# Mutating an antibody against the repressor LldR

The target is the DNA-binding transcriptional repressor LldR from Hyphomicrobiales: MLIEGEMAYLAAERWAPDDMARLETALANMSREEDELGTVDEDLAFRAAIVAASHNKMGIAVYASKMPSIRIGMNMQRGVYKLLPKSRKPQGLKEHRAILDLIRDRKAAEVRDAIYNHISYFHSDLRRYG

The starting antibody Fv, with heavy (H:) and light (L:) chains each numbered sequentially: VH: EVQLVESGGGLVQPGGSLRLSCAASGYRIRNVQTHWVRQAPGKGLEWVGMIDPGDGTTRFNPNFKDRFTISADTSKNTAYLQMNSLRAEDTAVYYCATAFYSSKIFRYWGQGTLVTVSS VL: DIQMTQSPSSLSASVGDRVTITCKSSQSLYSSSSRLNYLAWYQQKPGKAPKLLIYWANYLQSGVPSRFSGSGSGTDFTLTISSLQPEDFATYYCQQGQDTPWTFGQGTKVEIK

Predicted starting complex, target first:
Amino acid sequence: MLIEGEMAYLAAERWAPDDMARLETALANMSREEDELGTVDEDLAFRAAIVAASHNKMGIAVYASKMPSIRIGMNMQRGVYKLLPKSRKPQGLKEHRAILDLIRDRKAAEVRDAIYNHISYFHSDLRRYG
Amino acid sequence: EVQLVESGGGLVQPGGSLRLSCAASGYRIRNVQTHWVRQAPGKGLEWVGMIDPGDGTTRFNPNFKDRFTISADTSKNTAYLQMNSLRAEDTAVYYCATAFYSSKIFRYWGQGTLVTVSS
Amino acid sequence: DIQMTQSPSSLSASVGDRVTITCKSSQSLYSSSSRLNYLAWYQQKPGKAPKLLIYWANYLQSGVPSRFSGSGSGTDFTLTISSLQPEDFATYYCQQGQDTPWTFGQGTKVEIK
């Protein structure tokens, strides 16, 4: 989603130590027992922590208002991921760590592109198997 | 609540072996690094090594090369320090500690387990 | 390996004193990519595990009293306790996370005068 990329951009520019601690905690808490992405709620907590780290009041409010729709979409997407061959399944920990590294290193444009490419990659797989 | 609990310490003779356990709760060890740090009686802290189960890497202090290994069982949320060819100078309290991937600091520590190597 | 040297190795102080402990690294702990210094300070009381006080040189860990502060960059770092309290009599360690093996300073024992 376009808003998540822009919020990640701002998070890289604006994060404070408490934001980074929340991001690290969200990542550390993911069970990943059934899925490399963690549960929907765990993954959503990580995404929400990125948005909060943007310190953009309007972006935070818009993301919060869209949360129910985002949750539904993530549940549907997870259903499709279970159909993918192992070589095509998301590498969630690696991808989450890459995003976290870009935010920590203040690589605002790179993390926006990584979020956009992450979304585009999923759509490519959905078209192929969906 | 995050907790780390070490176990497996005790008395062992020189040349012997011992395996320490670090049971974690409140997070998944798969997502973070687990480190071992020791402290000989009356001495400072010495880094032993670490495992990152997420990418399978291990690192260790060259002082312990080939005598110690570190492993993890993510299904039990537990890390292990296998110590072989133990020497008297290995007598110490052994701590496990958590380093979150990006911050490179020891945020959570266990209570420690005492290993005594003597005849 | 990055060597960490603390100074002094011990000191005696009274409740209410300002205490300063220094830590010097053999190589820079500054990362140009993250713009962070990977230097932490820990407090350890007898029979207890170390407790994180300061990370990234100057950031206070949650729950640590504001009388603790860290400063410095590159190779030279300082831990300051602005008004020493009875519970602050302990040993303090610096630790670098810039490169493996991660290393600690030898410790600074703060004792009652």

All structures and outcomes here come from comparing computed predictions, not from measurements.

## Candidate 1

H:Ser103 to His is paired with L:Leu36 to Glu. The serine hydrogen-bonds to target Glu24 through both backbone and side chain, while the leucine rests against target Trp15.

Predicted binding is greatly reduced, and the starting design remains the current lead. No reliable pose emerges, but histidine may be too bulky here, and glutamate may suit an aromatic neighbor poorly.

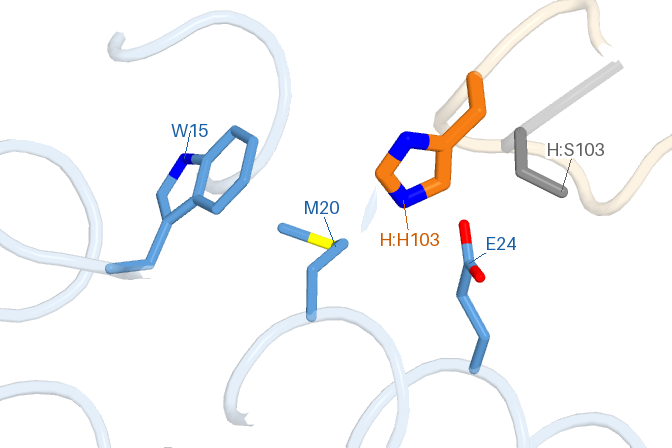
H:Ser103 to His, with the old side chain gray, the new one orange, and target Trp15, Met20 and Glu24 blue. Each close-up shows one of several predicted models, with close polar atoms joined by dashes; the description keeps to bonds found in a majority of the models.

## Candidate 2

H:Tyr27 to Leu replaces a ring lying against target Ala28, and H:Asp52 to Thr replaces the salt-bridge partner of target Arg97.

The pair is computed to be highly unfavorable, and the antibody's placement is uncertain. Losing the charge pair is a plausible cause, though either mutation could be responsible.

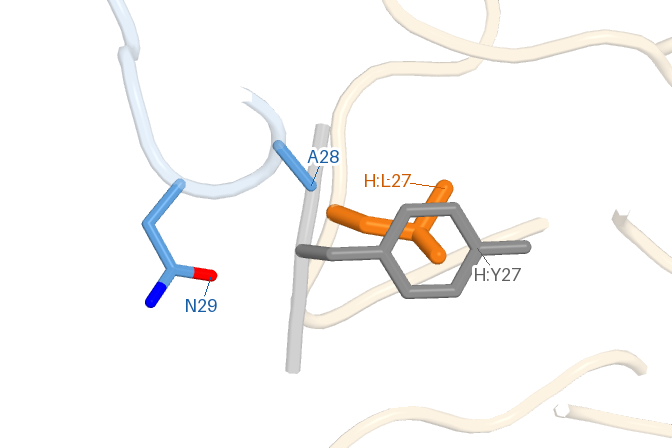
H:Tyr27 to Leu beside target Ala28 and Asn29.

## Candidate 3

This candidate combines H:Gly26 to Leu, H:Arg28 to Ser and L:Ser33 to His. The glycine and serine graze target Asn29 and Asp105, respectively. The arginine shares a backbone hydrogen bond with target Ala28, touches target Ser31 and forms a salt bridge with target Glu33.

The set is expected to reduce affinity sharply. There is no dependable structure to inspect, but serine cannot supply arginine's charge, which may matter.

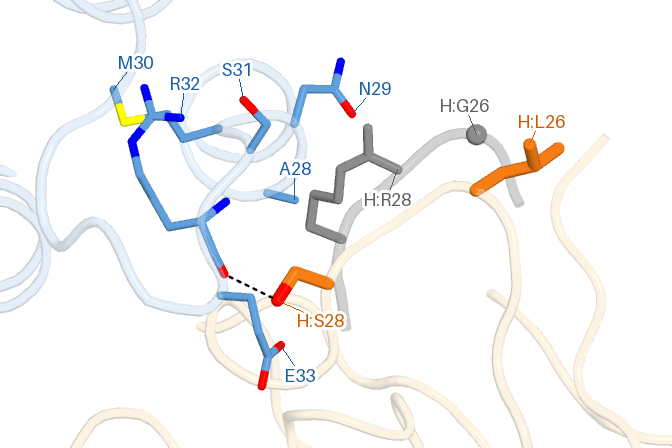
H:Arg28 to Ser and H:Gly26 to Leu along target Ala28 through Glu33.

## Candidate 4

The mutations are H:Tyr27 to Phe, H:Gly54 to Met and L:Ser33 to Thr. The tyrosine contacts target Ala28, the glycine skims target Leu93 and Arg97, and the serine just reaches target Asp105.

Together they are predicted to weaken binding greatly. H:Met54 gains packing against target Leu93, Lys94 and Arg97, as does L:Thr33 against target Asp105, but H:Phe27 makes only glancing contact. Elsewhere, H:Asn31 loses its hydrogen bond to target Arg32, H:Ser102 leaves target Leu100, and L:Arg35 nears the similarly charged target Arg106. These costs apparently outweigh the added packing.

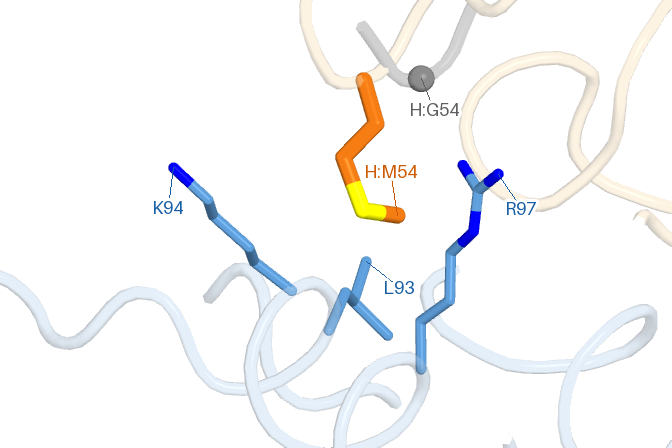
H:Gly54 to Met with target Leu93, Lys94 and Arg97.

## Candidate 5

H:Tyr101 to His comes with H:Ser103 to Thr and L:Tyr38 to Glu. H:Tyr101 lies against target Arg97 and Asp101, hydrogen-bonding to the latter. The serine bonds to target Glu24, and L:Tyr38 brushes target Arg104.

The combination is predicted to impair binding severely, leaving the pose unresolved. One possibility is that threonine's extra methyl disturbs the bonds to target Glu24.

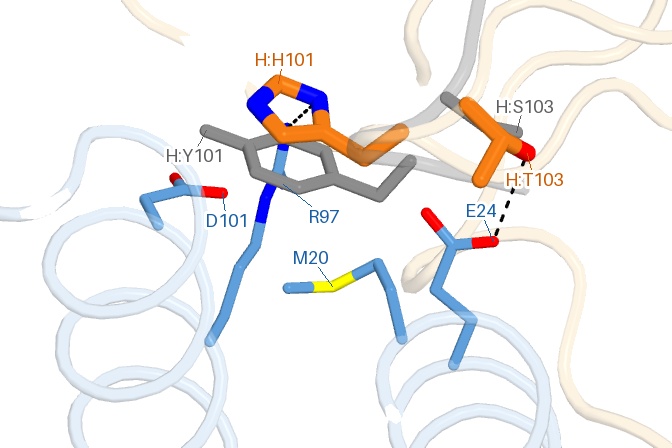
H:Tyr101 to His and H:Ser103 to Thr near target Glu24, Arg97 and Asp101.

## Candidate 6

H:Ser102 to Thr and H:Lys104 to Arg both fall in the CDR-H3 loop. The serine hydrogen-bonds to target Glu24 and touches target Leu100 and Arg104, bonding to the latter through its backbone. The lysine has no consistent target partner.

Predicted binding is improved, and this becomes the current lead. H:Thr102 keeps the contacts with target Glu24 and Leu100 but loses those with target Arg104, which now has the like charge of H:Arg104 nearby. These contacts do not explain the gain.

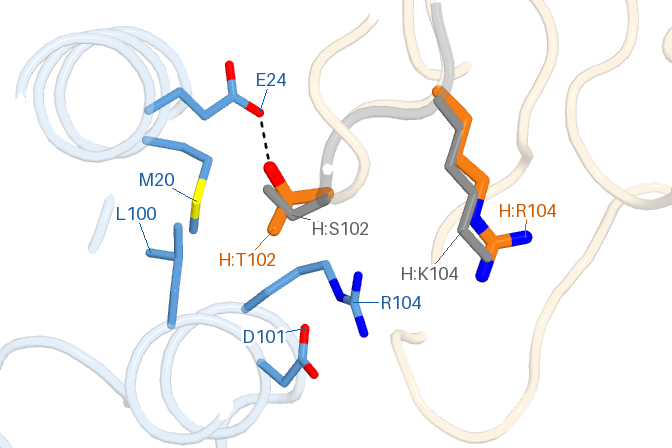
H:Ser102 to Thr and H:Lys104 to Arg near target Glu24, Leu100 and Arg104.

## Candidate 7

H:Thr102 to Val swaps a hydroxyl for a methyl in the residue that bonds to target Glu24 and touches target Leu100.

Predicted binding is essentially unchanged, so threonine stays. Valine nestles against target Met20, Glu24, Leu100 and Arg104, and its backbone bonds to target Glu24. These contacts may compensate for the missing hydroxyl.

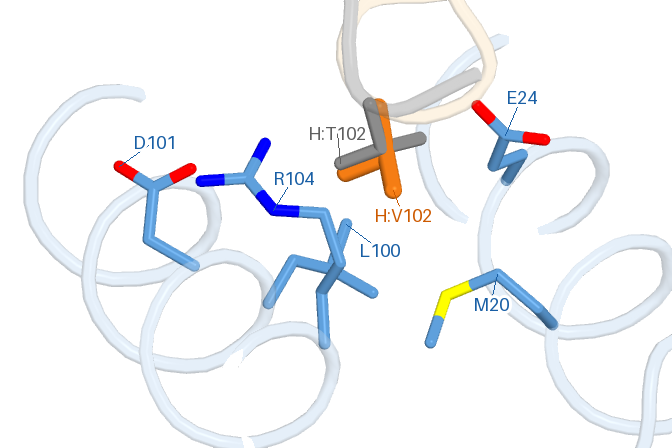
H:Thr102 to Val among target Met20, Glu24, Leu100 and Arg104.

## Candidate 8

Here H:Val32 to Tyr joins H:Phe100 to Asn and the framework mutation L:Tyr55 to Val. The original heavy-chain residues both contact target Ala28, with the phenylalanine also covering target Glu24. L:Tyr55 grazes target Pro17.

The set is expected to reduce affinity. The antibody shifts, placing H:Tyr32 on target Ser31 and H:Asn100 on target Glu24, while L:Val55 has no lasting contact. Despite some gains elsewhere, H:Tyr27 and H:Arg28 also lose their hold on target Ala28, suggesting that the close fit around this alanine matters.

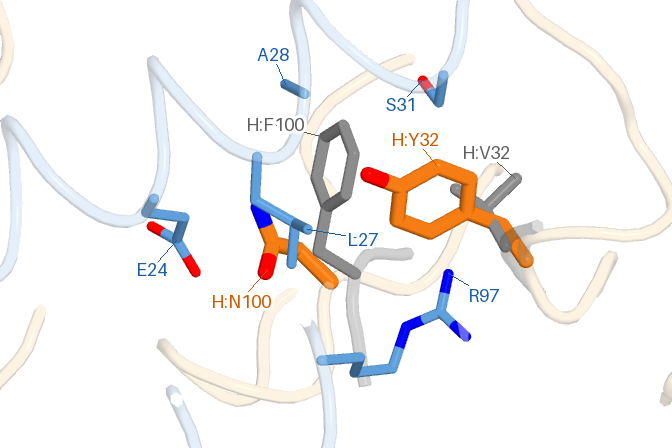
H:Val32 to Tyr and H:Phe100 to Asn near target Glu24, Ala28 and Ser31, with the old binder overlaid on the new pose.

## Candidate 9

H:Arg30 to Ile replaces a CDR-H1 residue that leans on target Arg32 and forms a salt bridge with target Glu36.

The mutation is predicted to strengthen binding and joins the current lead. Isoleucine only brushes target Met30, Ser31, Arg32, Leu93 and Arg97, while H:Arg28 gains packing against target Met30. Removing a positive charge near target arginines may be worth more than the salt bridge.

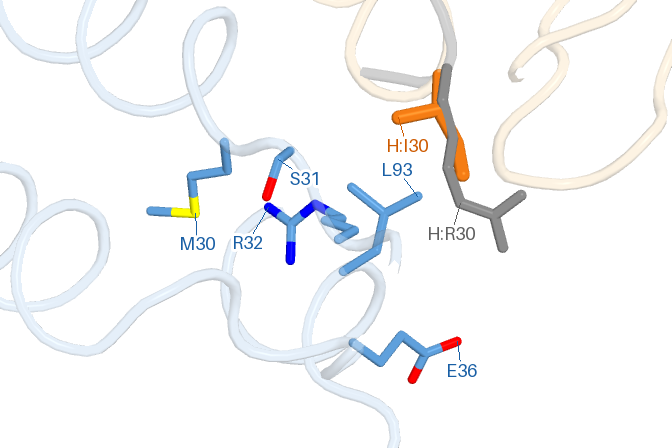
H:Arg30 to Ile with target Met30, Arg32, Glu36 and Leu93.

## Candidate 10

H:Asp52 to Ala and H:Arg107 to Ile replace the salt-bridge partners of target Arg97 and Glu24, respectively.

This is computed to be strongly unfavorable, with no trustworthy pose. At least one of these charge pairs probably helps anchor the antibody.

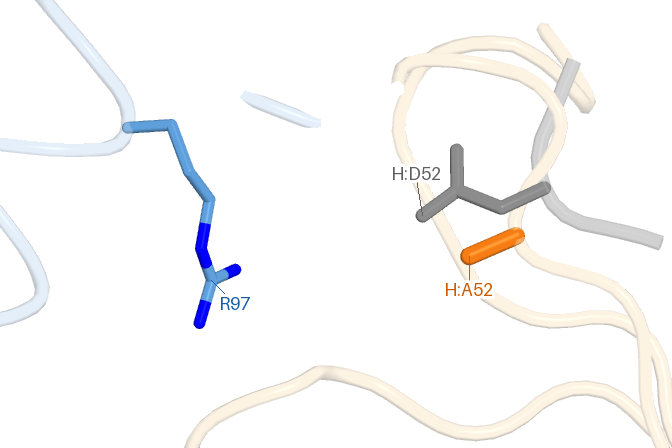
H:Asp52 to Ala opposite target Arg97.

## Candidate 11

The mutations are H:Gly26 to Pro, H:Tyr101 to Glu and L:Tyr59 to His. In the current lead, the glycine skims target Asn29 and H:Tyr101 rests on target Asp101. L:Tyr59 touches target Pro17 and hydrogen-bonds to target Asp18.

The trio is expected to enhance affinity and is carried forward. H:Pro26 still skims target Asn29, and L:His59 keeps only the target Pro17 contact. Target Arg104 gains hydrogen bonds with the backbones of H:Glu101 and H:Thr102, plus packing from L:Leu36. Glutamate may suit this arginine-rich surface, although no single mutation can be credited.

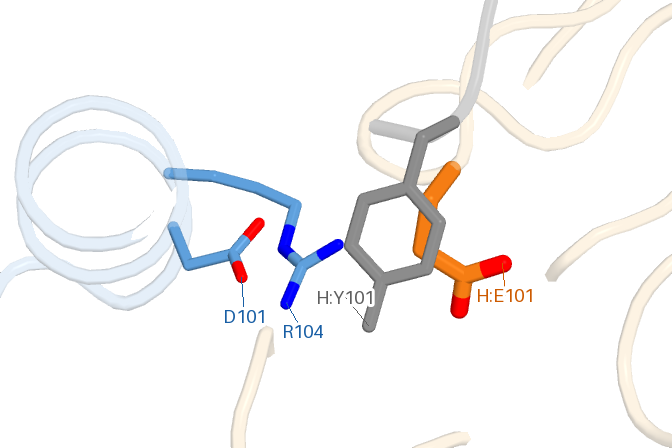
H:Tyr101 to Glu beside target Asp101 and Arg104.

## Candidate 12

H:Ile30 to Ala accompanies H:Asn31 to Trp and H:Arg107 to Ile. H:Ile30 lightly touches target Arg32, Leu93 and Arg97, and H:Arg107 pairs with target Glu24. The asparagine hydrogen-bonds to the backbone of target Leu27, Ala28 and Met30, and also to target Arg32 and Arg97.

Predicted binding is reduced drastically, and no clear arrangement emerges. Tryptophan probably cannot reproduce asparagine's compact network, and the salt bridge is removed too.

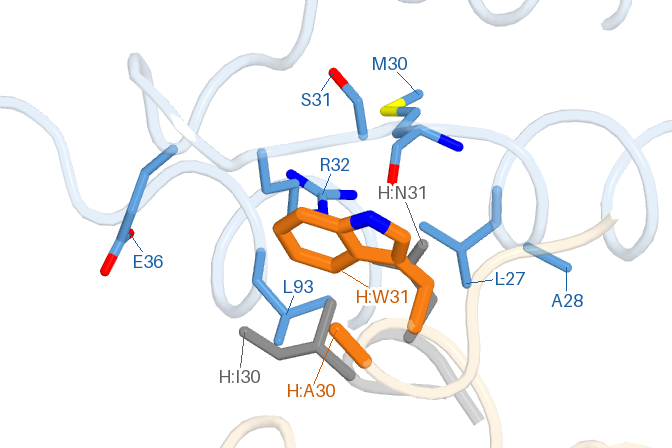
H:Asn31 to Trp and H:Ile30 to Ala, overlaid on the earlier pose near target Leu27, Ala28, Met30 and Arg32.

## Candidate 13

H:Arg107 to Tyr changes only the salt-bridge partner of target Glu24.

It is predicted to impair binding severely, and the complex cannot be modelled with confidence. Both candidates with isoleucine here fare similarly, which suggests that this position needs its positive charge.

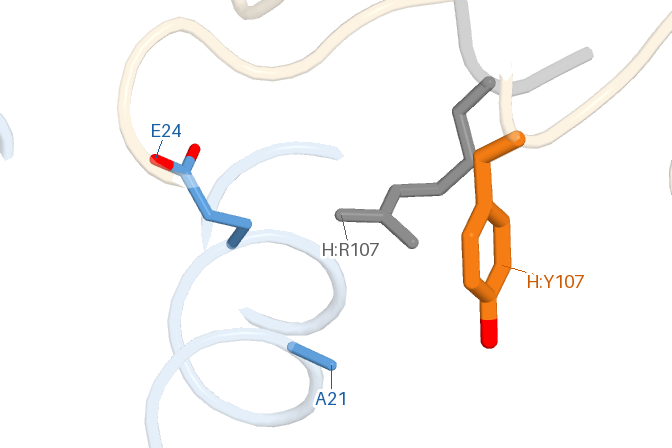
H:Arg107 to Tyr near target Ala21 and Glu24.

## Candidate 14

This candidate carries H:Arg28 to Ile, H:Ser103 to Asn and L:Ser33 to Lys. The arginine engages target Ala28, Ser31 and Glu33, H:Ser103 bonds to target Glu24, and L:Ser33 grazes target Asp105.

The set is computed to be very unfavorable. With the pose in doubt, a lost salt bridge and crowding at target Glu24 are both possible causes.

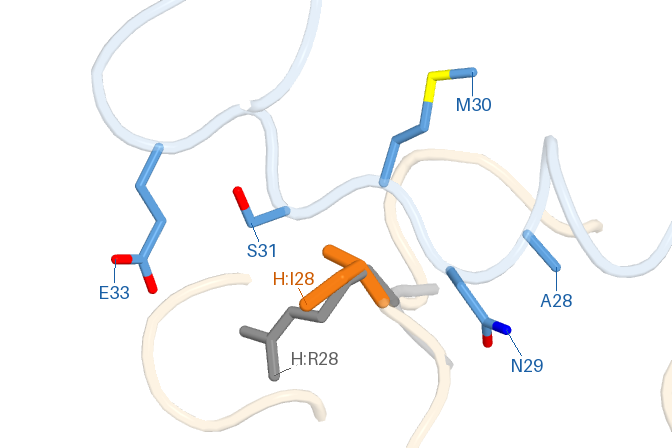
H:Arg28 to Ile, overlaid on the earlier pose near target Ala28, Ser31 and Glu33.

## Candidate 15

H:Asn31 to Asp alters the residue bonded to the backbone of target Leu27, Ala28 and Met30, while L:Ser34 to Tyr enlarges one touching target Arg104.

The pair is predicted to weaken binding greatly and yields no credible pose. Aspartate resembles asparagine in shape, but its charged side chain cannot donate hydrogen bonds to backbone carbonyls. That may explain the loss, as may tyrosine's bulk.

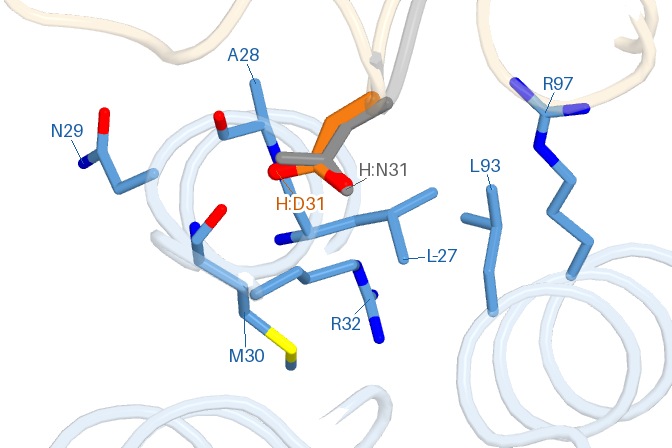
H:Asn31 to Asp, overlaid on the earlier pose near target Leu27, Ala28, Met30 and Arg32.

## Candidate 16

H:Arg28 to Val is combined with H:Thr102 to Lys and L:Leu36 to Ser. The arginine holds target Ala28, Ser31 and Glu33. The threonine meets target Glu24, Leu100, Asp101 and Arg104, the last of which the leucine also touches.

These mutations are expected to reduce affinity steeply, and the geometry is uncertain. Lysine may overfill a site that accepts serine, threonine and valine, while the other mutations may remove useful contacts.

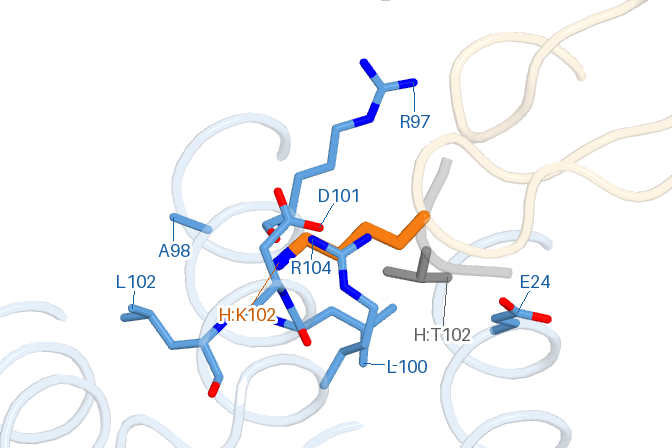
H:Thr102 to Lys, overlaid on the earlier pose near target Glu24, Leu100, Asp101 and Arg104.

## What the predictions favor

Candidate 11 is the best overall, with predicted binding greatly improved over the start. It carries H:Gly26 to Pro, H:Arg30 to Ile, H:Tyr101 to Glu, H:Ser102 to Thr, H:Lys104 to Arg and L:Tyr59 to His.

Its sequence: VH: EVQLVESGGGLVQPGGSLRLSCAASPYRIINVQTHWVRQAPGKGLEWVGMIDPGDGTTRFNPNFKDRFTISADTSKNTAYLQMNSLRAEDTAVYYCATAFETSRIFRYWGQGTLVTVSS VL: DIQMTQSPSSLSASVGDRVTITCKSSQSLYSSSSRLNYLAWYQQKPGKAPKLLIYWANHLQSGVPSRFSGSGSGTDFTLTISSLQPEDFATYYCQQGQDTPWTFGQGTKVEIK

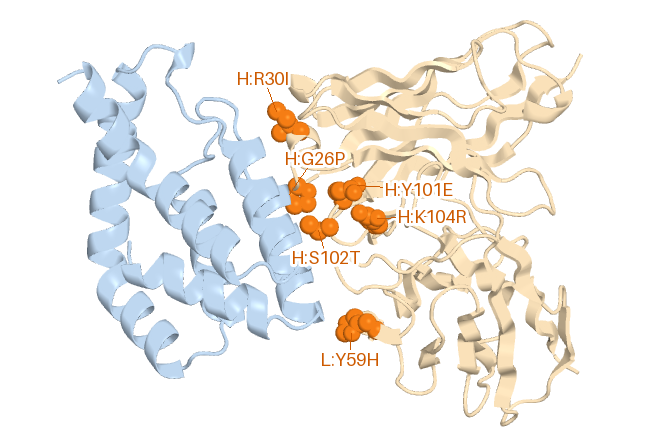
The final complex, with the target pale blue, the binder pale orange and the mutated side chains as orange spheres.

The predictions favor positive H:Arg107 and small, polar H:Ser103 at target Glu24, along with H:Arg28 opposite target Glu33 and H:Asp52 opposite target Arg97. Around target Ala28, they favor the amide of H:Asn31 and close packing from H:Tyr27, H:Val32 and H:Phe100. Among these positions, only H:Arg107 is tested alone, so the others are less certain.

A compact threonine or valine suits H:102, and uncharged isoleucine is preferred to arginine at H:30. The best model also holds target Arg104 with the CDR-H3 backbone, L:Ser34 and L:Leu36, and lays aromatic L:Trp56 across target Trp15, Pro17 and Met20.

The predictions argue against removing the salt bridges to target Glu24, Glu33 and Arg97, enlarging H:Asn31 or H:Ser103, and adding packing at the expense of the hydrogen-bond network around target Ala28.